Side-chain variants of a minibinder against a DUF924 domain-containing protein

This site on a DUF924 domain-containing protein poses a mixed chemical problem. Aromatic rings and a proline lie among charged side chains, so a binder must cover nonpolar surface without burying charges that have no partner.

Target sequence: MTHAGIRDVLTFWFEAGPERWYVKDLSFDQDIRDRFLALHEQAAEGALAAWETVPKAALALVILLDQFPRNMFRGSARSFATDALAREVAGRAILRGFDREVEPIERQFFYLPLMHSEELADQDHCLALYQANGPAEGLPFAEEHRAIIIRFGRFPHRNPLLGRDTTEEEQQFLDEGGFAG

Starting minibinder, 67 residues: SARRFFEQLAAARDDPERGIEVFLRYGPPAASDAVGAWEDMTLRQKRAYIRRLADRAERYLEELDEQ

A model of the two together, with the target as the first chain:
């Protein structure tokens, strides 16, 4: 297990902070590709399983699998390609209590793979985790994501990227500013 | 604080530029599908999204006051 890769992911992401996390920024996306594409591909192949043994290492692995693809492959179905693996890694980390061993701003990243799931059970689990452990600022977003899955069983804004036909009701929702993870 | 965040989000219901600023500081985590979609949304769509989140924030403020 290399501590340098773990430290690089965490330092880069948390020094960037919310001001870089919540905007579309092509130079930030390119920085992530330049630094972390190879490491992400190792994570996607299962080569970094040893990172699951320590809370901060597991957090870095979840970020590599859930967050970085959304930057590196923005506008492509590849953004979602490692979501299932991210949920498995996050799920194991949560069962071991690792989410409660990190700060609230870090903790949310253990829950995002569940928030990104099109399975209602995962949405229920995500909301319960935010309610129990915070950060409370995430609650309106967790509820919005869950409400979409209750209503449609999927995230309609992903339909074009995934080759799925958008229903009339889904299109109306999108026209009204509906979207989520 | 969570209360302060919910107050700011609720107040953004009728002020779209404030809603955009609150979203950019406290919105969905970076690289979420929502962030990409947000940038491509019209102002009307952004306002509608912010109103839905403001409604949820108001409910949480009521819950905090009941505790």
């Amino acid at each position: 297990m290399t501590h340098a890769g773990i430290r690089d992911v965490l330092t880069f992401w948390f020094e960037a902070g919310p001001e870089r996390w919540y905007v579309k920024d092509l130079s930030f996306d390119q920085d992530i590709r330049d630094r972390f594409l190879a490491l992400h591909e190792q994570a996607a192949e299962g080569a970094l399983a040893a990172w699951e043994t320590v809370p901060k290492a597991a957090l870095a692995l979840v970020i590599l699998l859930d967050q970085f693809p959304r930057n590196m492959f923005r506008g492509s179905a590849r953004s979602f390609a490692t979501d299932a693996l991210a949920r498995e890694v996050a799920g194991r980390a949560i069962l071991r209590g690792f989410d409660r061993e990190v700060e609230p701003i870090e903790r949310q990243f253990f829950y995002l793979p569940l928030m990104h799931s099109e399975e209602l059970a995962d949405q229920d689990h995500c909301l319960a985790l935010y309610q129990a452990n915070g950060p409370a600022e995430g609650l309106p977003f967790a509820e919005e994501h869950r409400a979409i899955i209750i209503r449609f069983g999927r995230f309609p804004h992903r339909n074009p990227l995934l080759g799925r036909d958008t229903t009339e009701e889904e299109q109306q929702f999108l026209d009204e500013g509906g979207f989520a993870g | 604080s969570a209360r302060r965040f919910f107050e700011q989000l609720a107040a953004a219901r009728d002020d779209p530029e404030r809603g955009i600023e609150v979203f950019l500081r406290y919105g969905p985590p970076a690289a979420s599908d929502a962030v990409g979609a947000w940038e491509d949304m019209t102002l009307r769509q952004k306002r509608a999204y912010i109103r839905r989140l403001a409604d949820r924030a108001e409910r949480y403020l009521e819950e905090l006051d009941e505790q």

All structures and changes in binding were predicted computationally, and none was checked by experiment.

Round 1 combined F5K, G27M, P29M and Y49M. The binder's F5 lay against target E137 and P140, G27 grazed Y22 and F141, P29 met Y22, F109 and L112, and Y49 touched F179. The predicted effect was neutral, and the start remained the running best. K5 formed a salt bridge with target E137, perhaps offsetting the looser fit of M29.

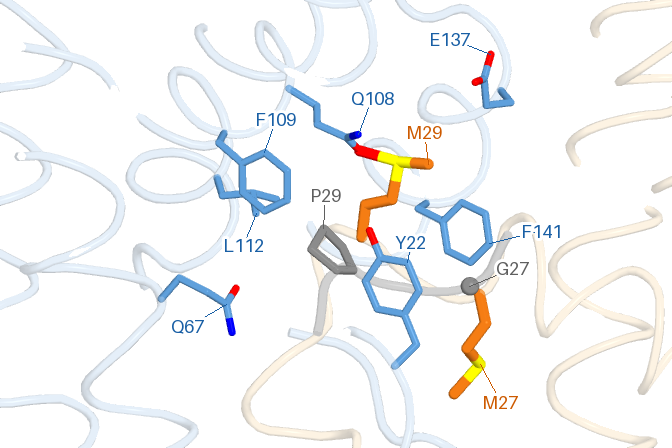
P29M and G27M near target Y22, L112 and F141, with old side chains gray, new ones orange and target residues blue. These views use one predicted model apiece and draw its polar contacts as dashes; some don't hold up in repeat predictions, and the text doesn't count them.

Round 2 tried F6K, A30V, S32H and A34V. F6, in helix 1, covered target A136 and P140; in helix 3, A30 hydrogen-bonded to the target's W21 backbone, S32 skimmed R70, and A34 met F179 and A180. The result was a large predicted loss. K6 had no stable partner and V30 lost the backbone bond, which may have outweighed new hydrogen bonds from H32.

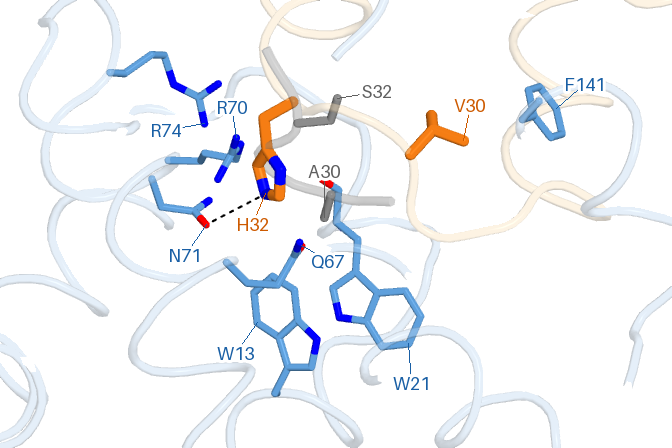
A30V and S32H near target W21, R70, N71 and F141, with the old binder laid onto the new pose.

In round 3, Y49L replaced a helix 4 tyrosine resting on target F179. Predicted binding hardly changed, and the tyrosine stayed. Leucine still reached F179, although binder A37, W38 and M41 no longer did, suggesting that position 49 did not need a ring.

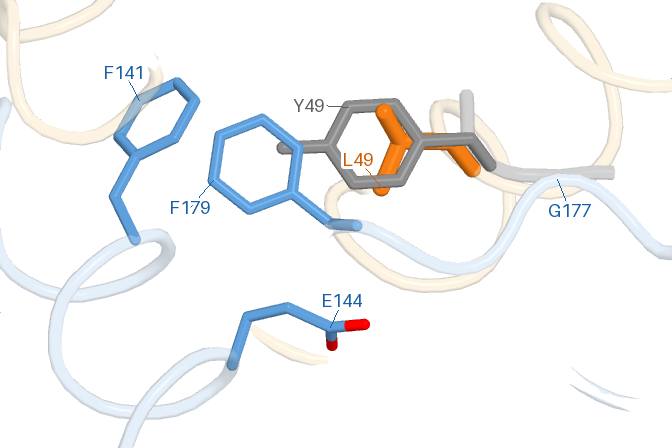
Y49L beside target G177 and F179.

Round 4 paired F5Y, over target E137 and P140, with V35M, against target Y22 and V23. This was a poorer predicted binder. Y5 bonded to the target's E137 backbone but left P140, M35 lost V23, and binder D33 lost its links to target H157 and R158. Several small losses may have added up.

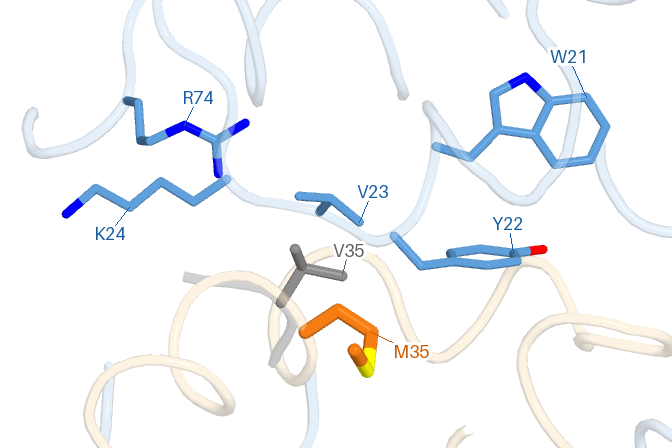
V35M beside target Y22 and V23.

Round 5 introduced A31W and A48G. A31 had bonded to the target's W21 backbone and touched R70 and N71, while A48 brushed E176. The pair was predicted to stabilize the complex and became the running best. W31 had no steady contact in this model, but binder P28 gained a backbone hydrogen bond to target Y22, and R44 a salt bridge to E176. The benefit may have come from a shift in how the binder sat.

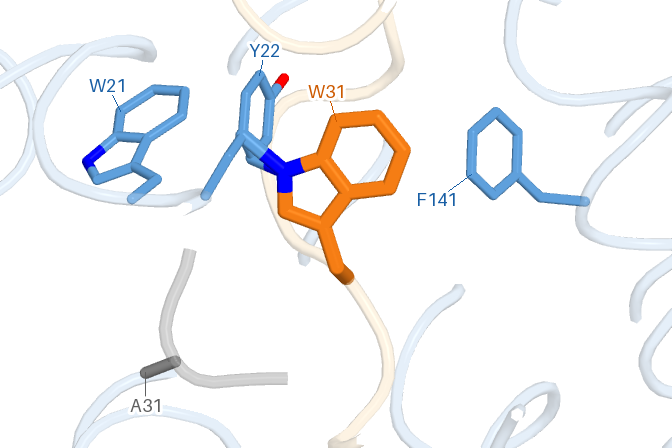
A31W near target W21, Y22 and F141, with the old binder superimposed on the new pose.

Round 6 made S1F, Y26F, P29L and A57R. P29, at the start of helix 3, now nestled against target W21, Q108 and F109; the others only skirted E137 or P140. The predicted effect was strongly negative, and the binder could not be placed reliably. No contacts were available to explain the loss.

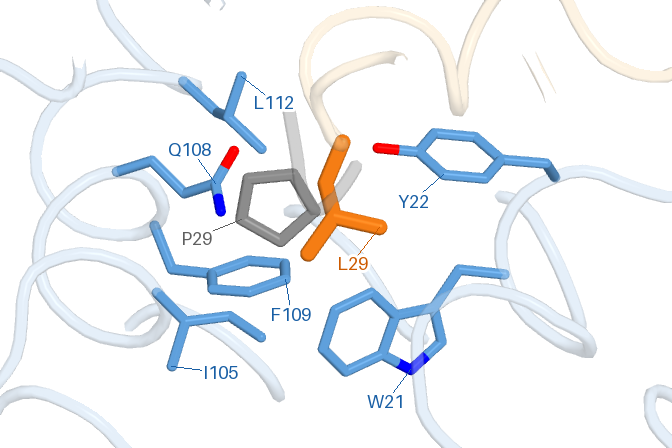
P29L with target W21, Q108 and F109.

Round 7 tested F23I alone, at a helix 2 residue touching target F141. It gave a predicted gain and was carried forward. Isoleucine kept that contact, while binder G27 lost a backbone bond to target Y22. The smaller, branched side chain may fit the F141 ring better, though the contacts do not show why.

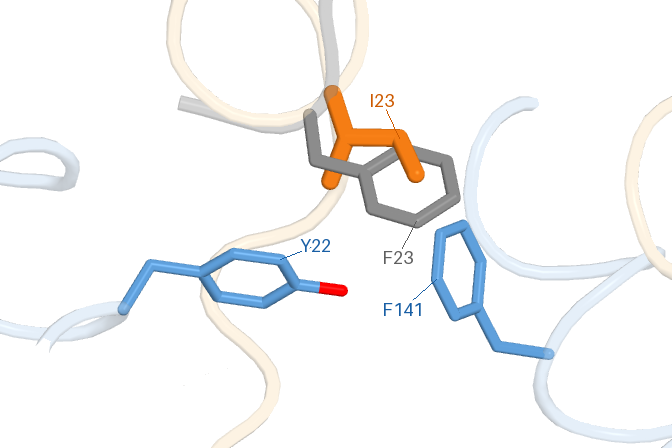
F23I near target F141 and Y22.

In round 8, F6Y altered the ring lying on target A136, E137 and P140, and A57L enlarged a residue at the edge of P140. Together they were predicted to destabilize the complex greatly. Y6 bonded to the A136 backbone and L57 pressed on P140, but binder R56 lost its salt bridge to target E143. Crowding around the proline is a plausible cause.

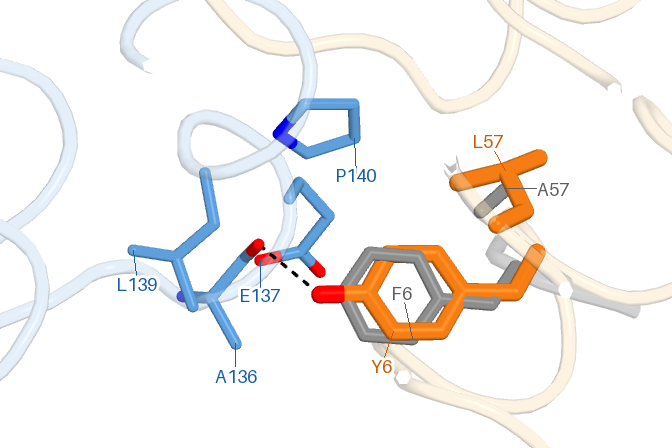
F6Y and A57L around target A136 and P140.

Round 9 combined P29T, against target W21, Q108 and F109, with Q45D, where glutamine had bonded to the target's L174 backbone and touched D175, G177 and F179. The variant was a far poorer predicted binder. T29 added hydrogen bonds to target Y22 and Q108, but D45 touched only G177, and binder R44 parted from E176. An added carboxylate was probably unwelcome beside this acidic stretch, although neither mutation was tested alone.

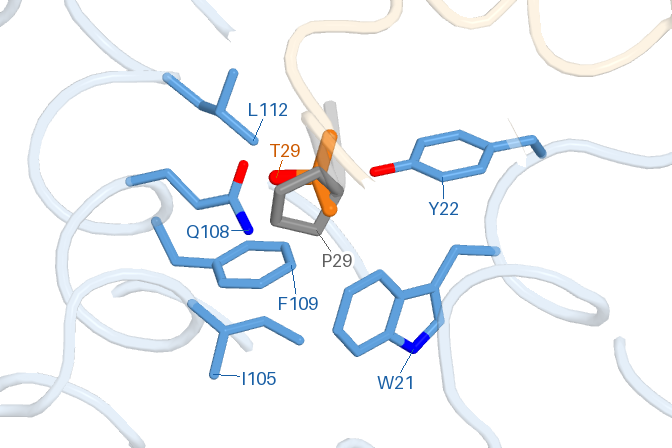
P29T among target W21, Y22, Q108 and F109.

Round 10 enlarged helix 3 with A34I and V35I, which faced target F179 and Y22 respectively. Predicted binding was about level, so neither was kept. I34 extended to target A180 and G181 and I35 stayed on Y22, so the extra coverage apparently added little.

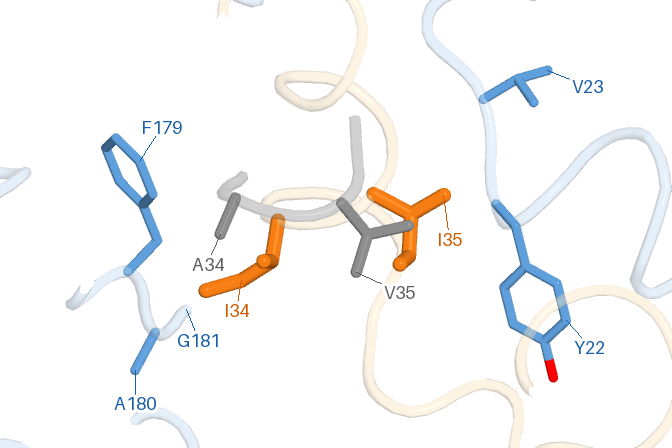
A34I and V35I near target Y22, F179 and A180.

Round 11 brought D33A, G36D, Y60L and E66A. D33 had hydrogen-bonded to target H157 and G36 to the target's K24 backbone; Y60 covered L139 and P140 and bonded to E143, while E66 had no lasting partner. The predicted effect was positive, and all four entered the running best. A33 rested on H157, D36 formed a salt bridge with target R74, and L60 retained L139 and P140. The new ion pair or a lower cost of stripping water from position 33 could have helped, but their shares cannot be separated.

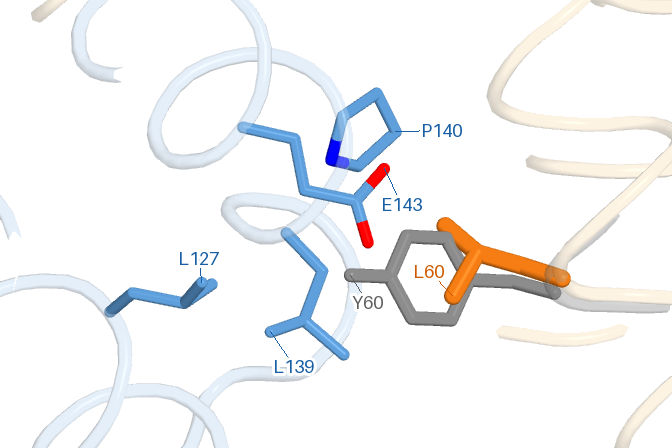
Y60L beside target L139, P140 and E143.

Round 12 made I23R, R52V, R56K and L60V. I23 touched target F141, R52 paired with E144 and lay on F173, R56 paired with E143 and E144, and L60 covered L139 and P140. A large predicted loss followed, with no dependable model of the complex. Placing charge against F141 while removing both arginines from the glutamates may have been responsible.

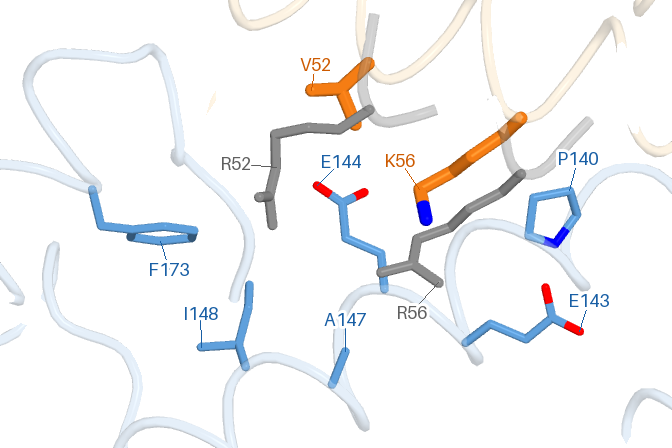
R56K and R52V with target E143, E144 and F173.

In round 13, D36E lengthened the side chain paired with target R74. The predicted effect was negligible, and aspartate stayed. Glutamate preserved the salt bridge and added a backbone bond to target Y22, suggesting room for either length.

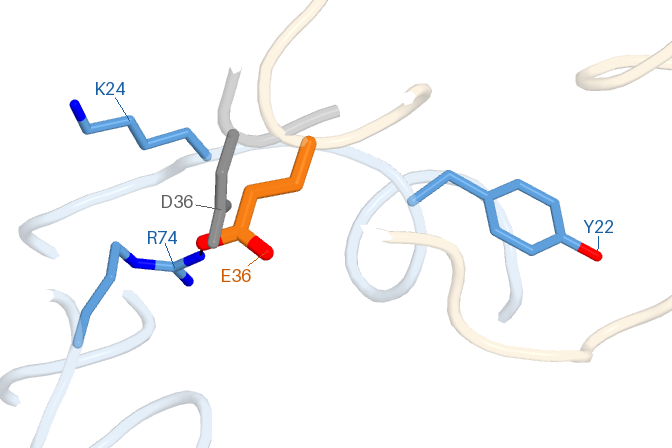
D36E near target R74 and Y22.

Round 14 restored alanine with W31A, removing a ring that by now lay against target Y22 and F141. This was an equivalent predicted binder, and the running best kept tryptophan. Alanine still touched F141, so the large ring seemed dispensable in this setting.

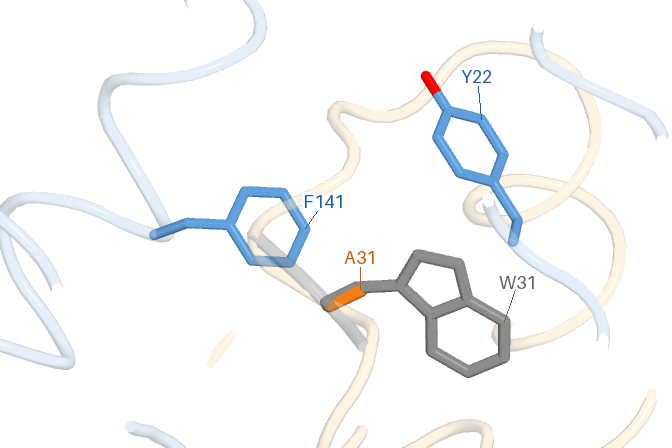
W31A beside target Y22 and F141.

Round 15 tried P28F in the loop before helix 3, where proline met target G138 and F141. There was no clear predicted gain or loss, and proline remained. Phenylalanine instead reached target I105, P135 and E137, apparently trading one patch for another of similar worth.

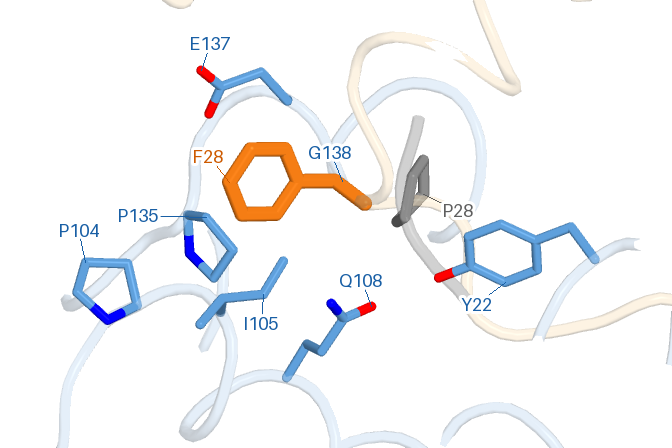
P28F near target I105, P135, E137 and G138.

Round 16 changed the same proline with P28Y and added D36W, at the partner of target R74. Predicted stability was much the same, and neither was adopted. Y28 touched target Q108 and made a backbone bond to Y22, while W36 spread over target V23 through L26 and R74. Broader packing may have made up for the missing salt bridge.

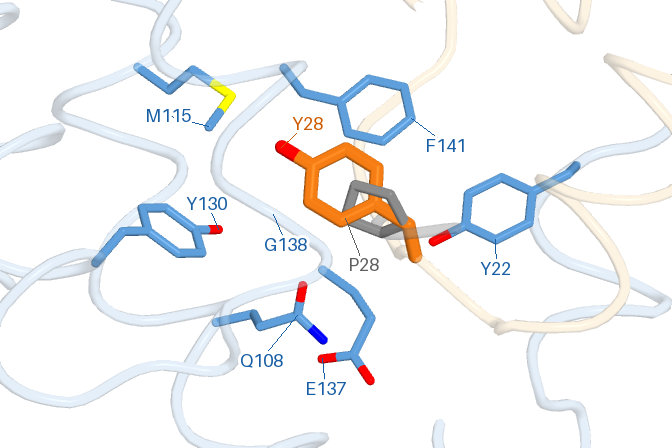
P28Y near target Y22, Q108 and F141.

In round 17, L24M and A30S replaced residues resting on target Y22 and L112 respectively. The predicted effect was neutral, leaving the running best unchanged. Methionine held on to Y22, whereas serine only grazed L112, a loosening that seemed to cost little.

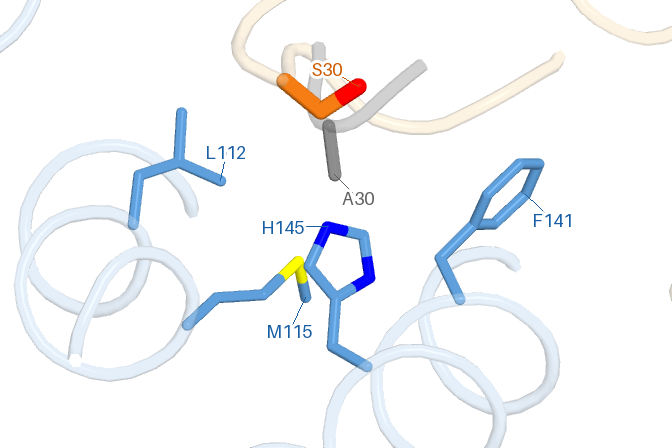
A30S near target L112, M115 and F141.

Round 18 combined A34Y, R44E, Q45M and L53W. A34 touched target F179, R44 paired with E176, Q45 bonded to the L174 backbone, and L53 sat among P140, F141 and E144. The set was predicted to destabilize the complex severely. Y34 reached F141, but E44 lost the salt bridge, M45 lost the hydrogen bond, and W53 kept only F141. Charge repulsion and excess bulk may both have contributed.

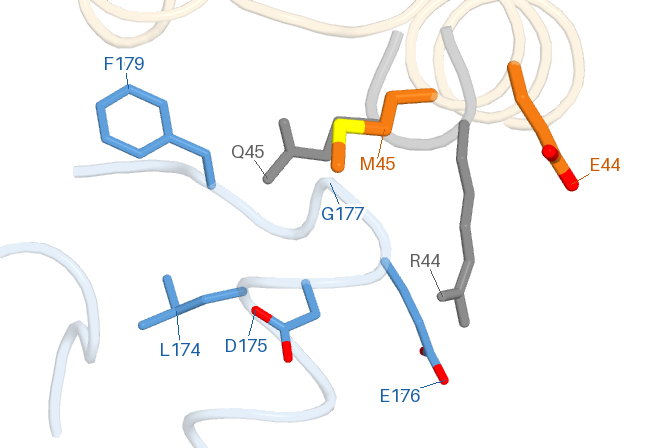
Q45M and R44E beside target L174, D175, E176 and G177.

The best design overall came from round 11. It carried F23I, A31W, D33A, G36D, A48G, Y60L and E66A, and was a far better predicted binder than the start, with a confidently modelled interface.

Final sequence: SARRFFEQLAAARDDPERGIEVILRYGPPAWSAAVDAWEDMTLRQKRGYIRRLADRAERLLEELDAQ

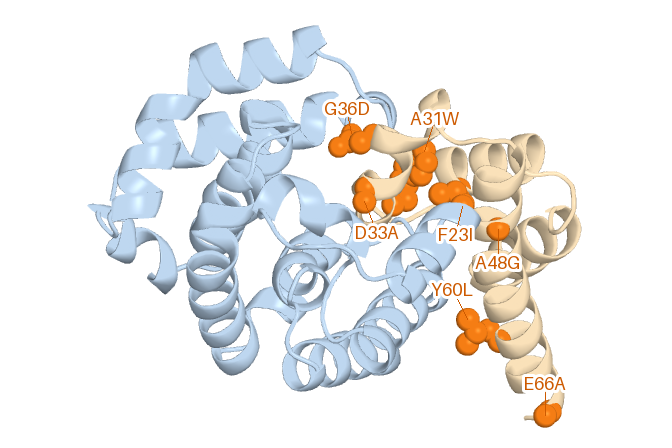
The final complex, with the target pale blue, the binder pale orange and side chains that differ from the start as orange spheres.

Against this target, the predictions favor nonpolar side chains around target L139, P140 and F141: phenylalanines at binder positions 5 and 6, leucines at 53 and 60, and isoleucine at 23, the only mutation to give a predicted gain alone. Beside this patch they favor arginines at binder 44, 52 and 56, facing target E176, E144 and E143, and a hydrogen-bond donor at 45 for the L174 backbone. Binder P29 suited the surface formed by target W21, Q108 and F109, although methionine was tolerated in one combination. Binder positions 28, 31, 36 and 49 accepted quite different side chains.

The predictions argue against putting charge on the nonpolar patch, placing acids beside target D175 and E176, or crowding P140, though these warnings rest on grouped mutations. They favor keeping the existing packing and charge pairing over simply adding bulk.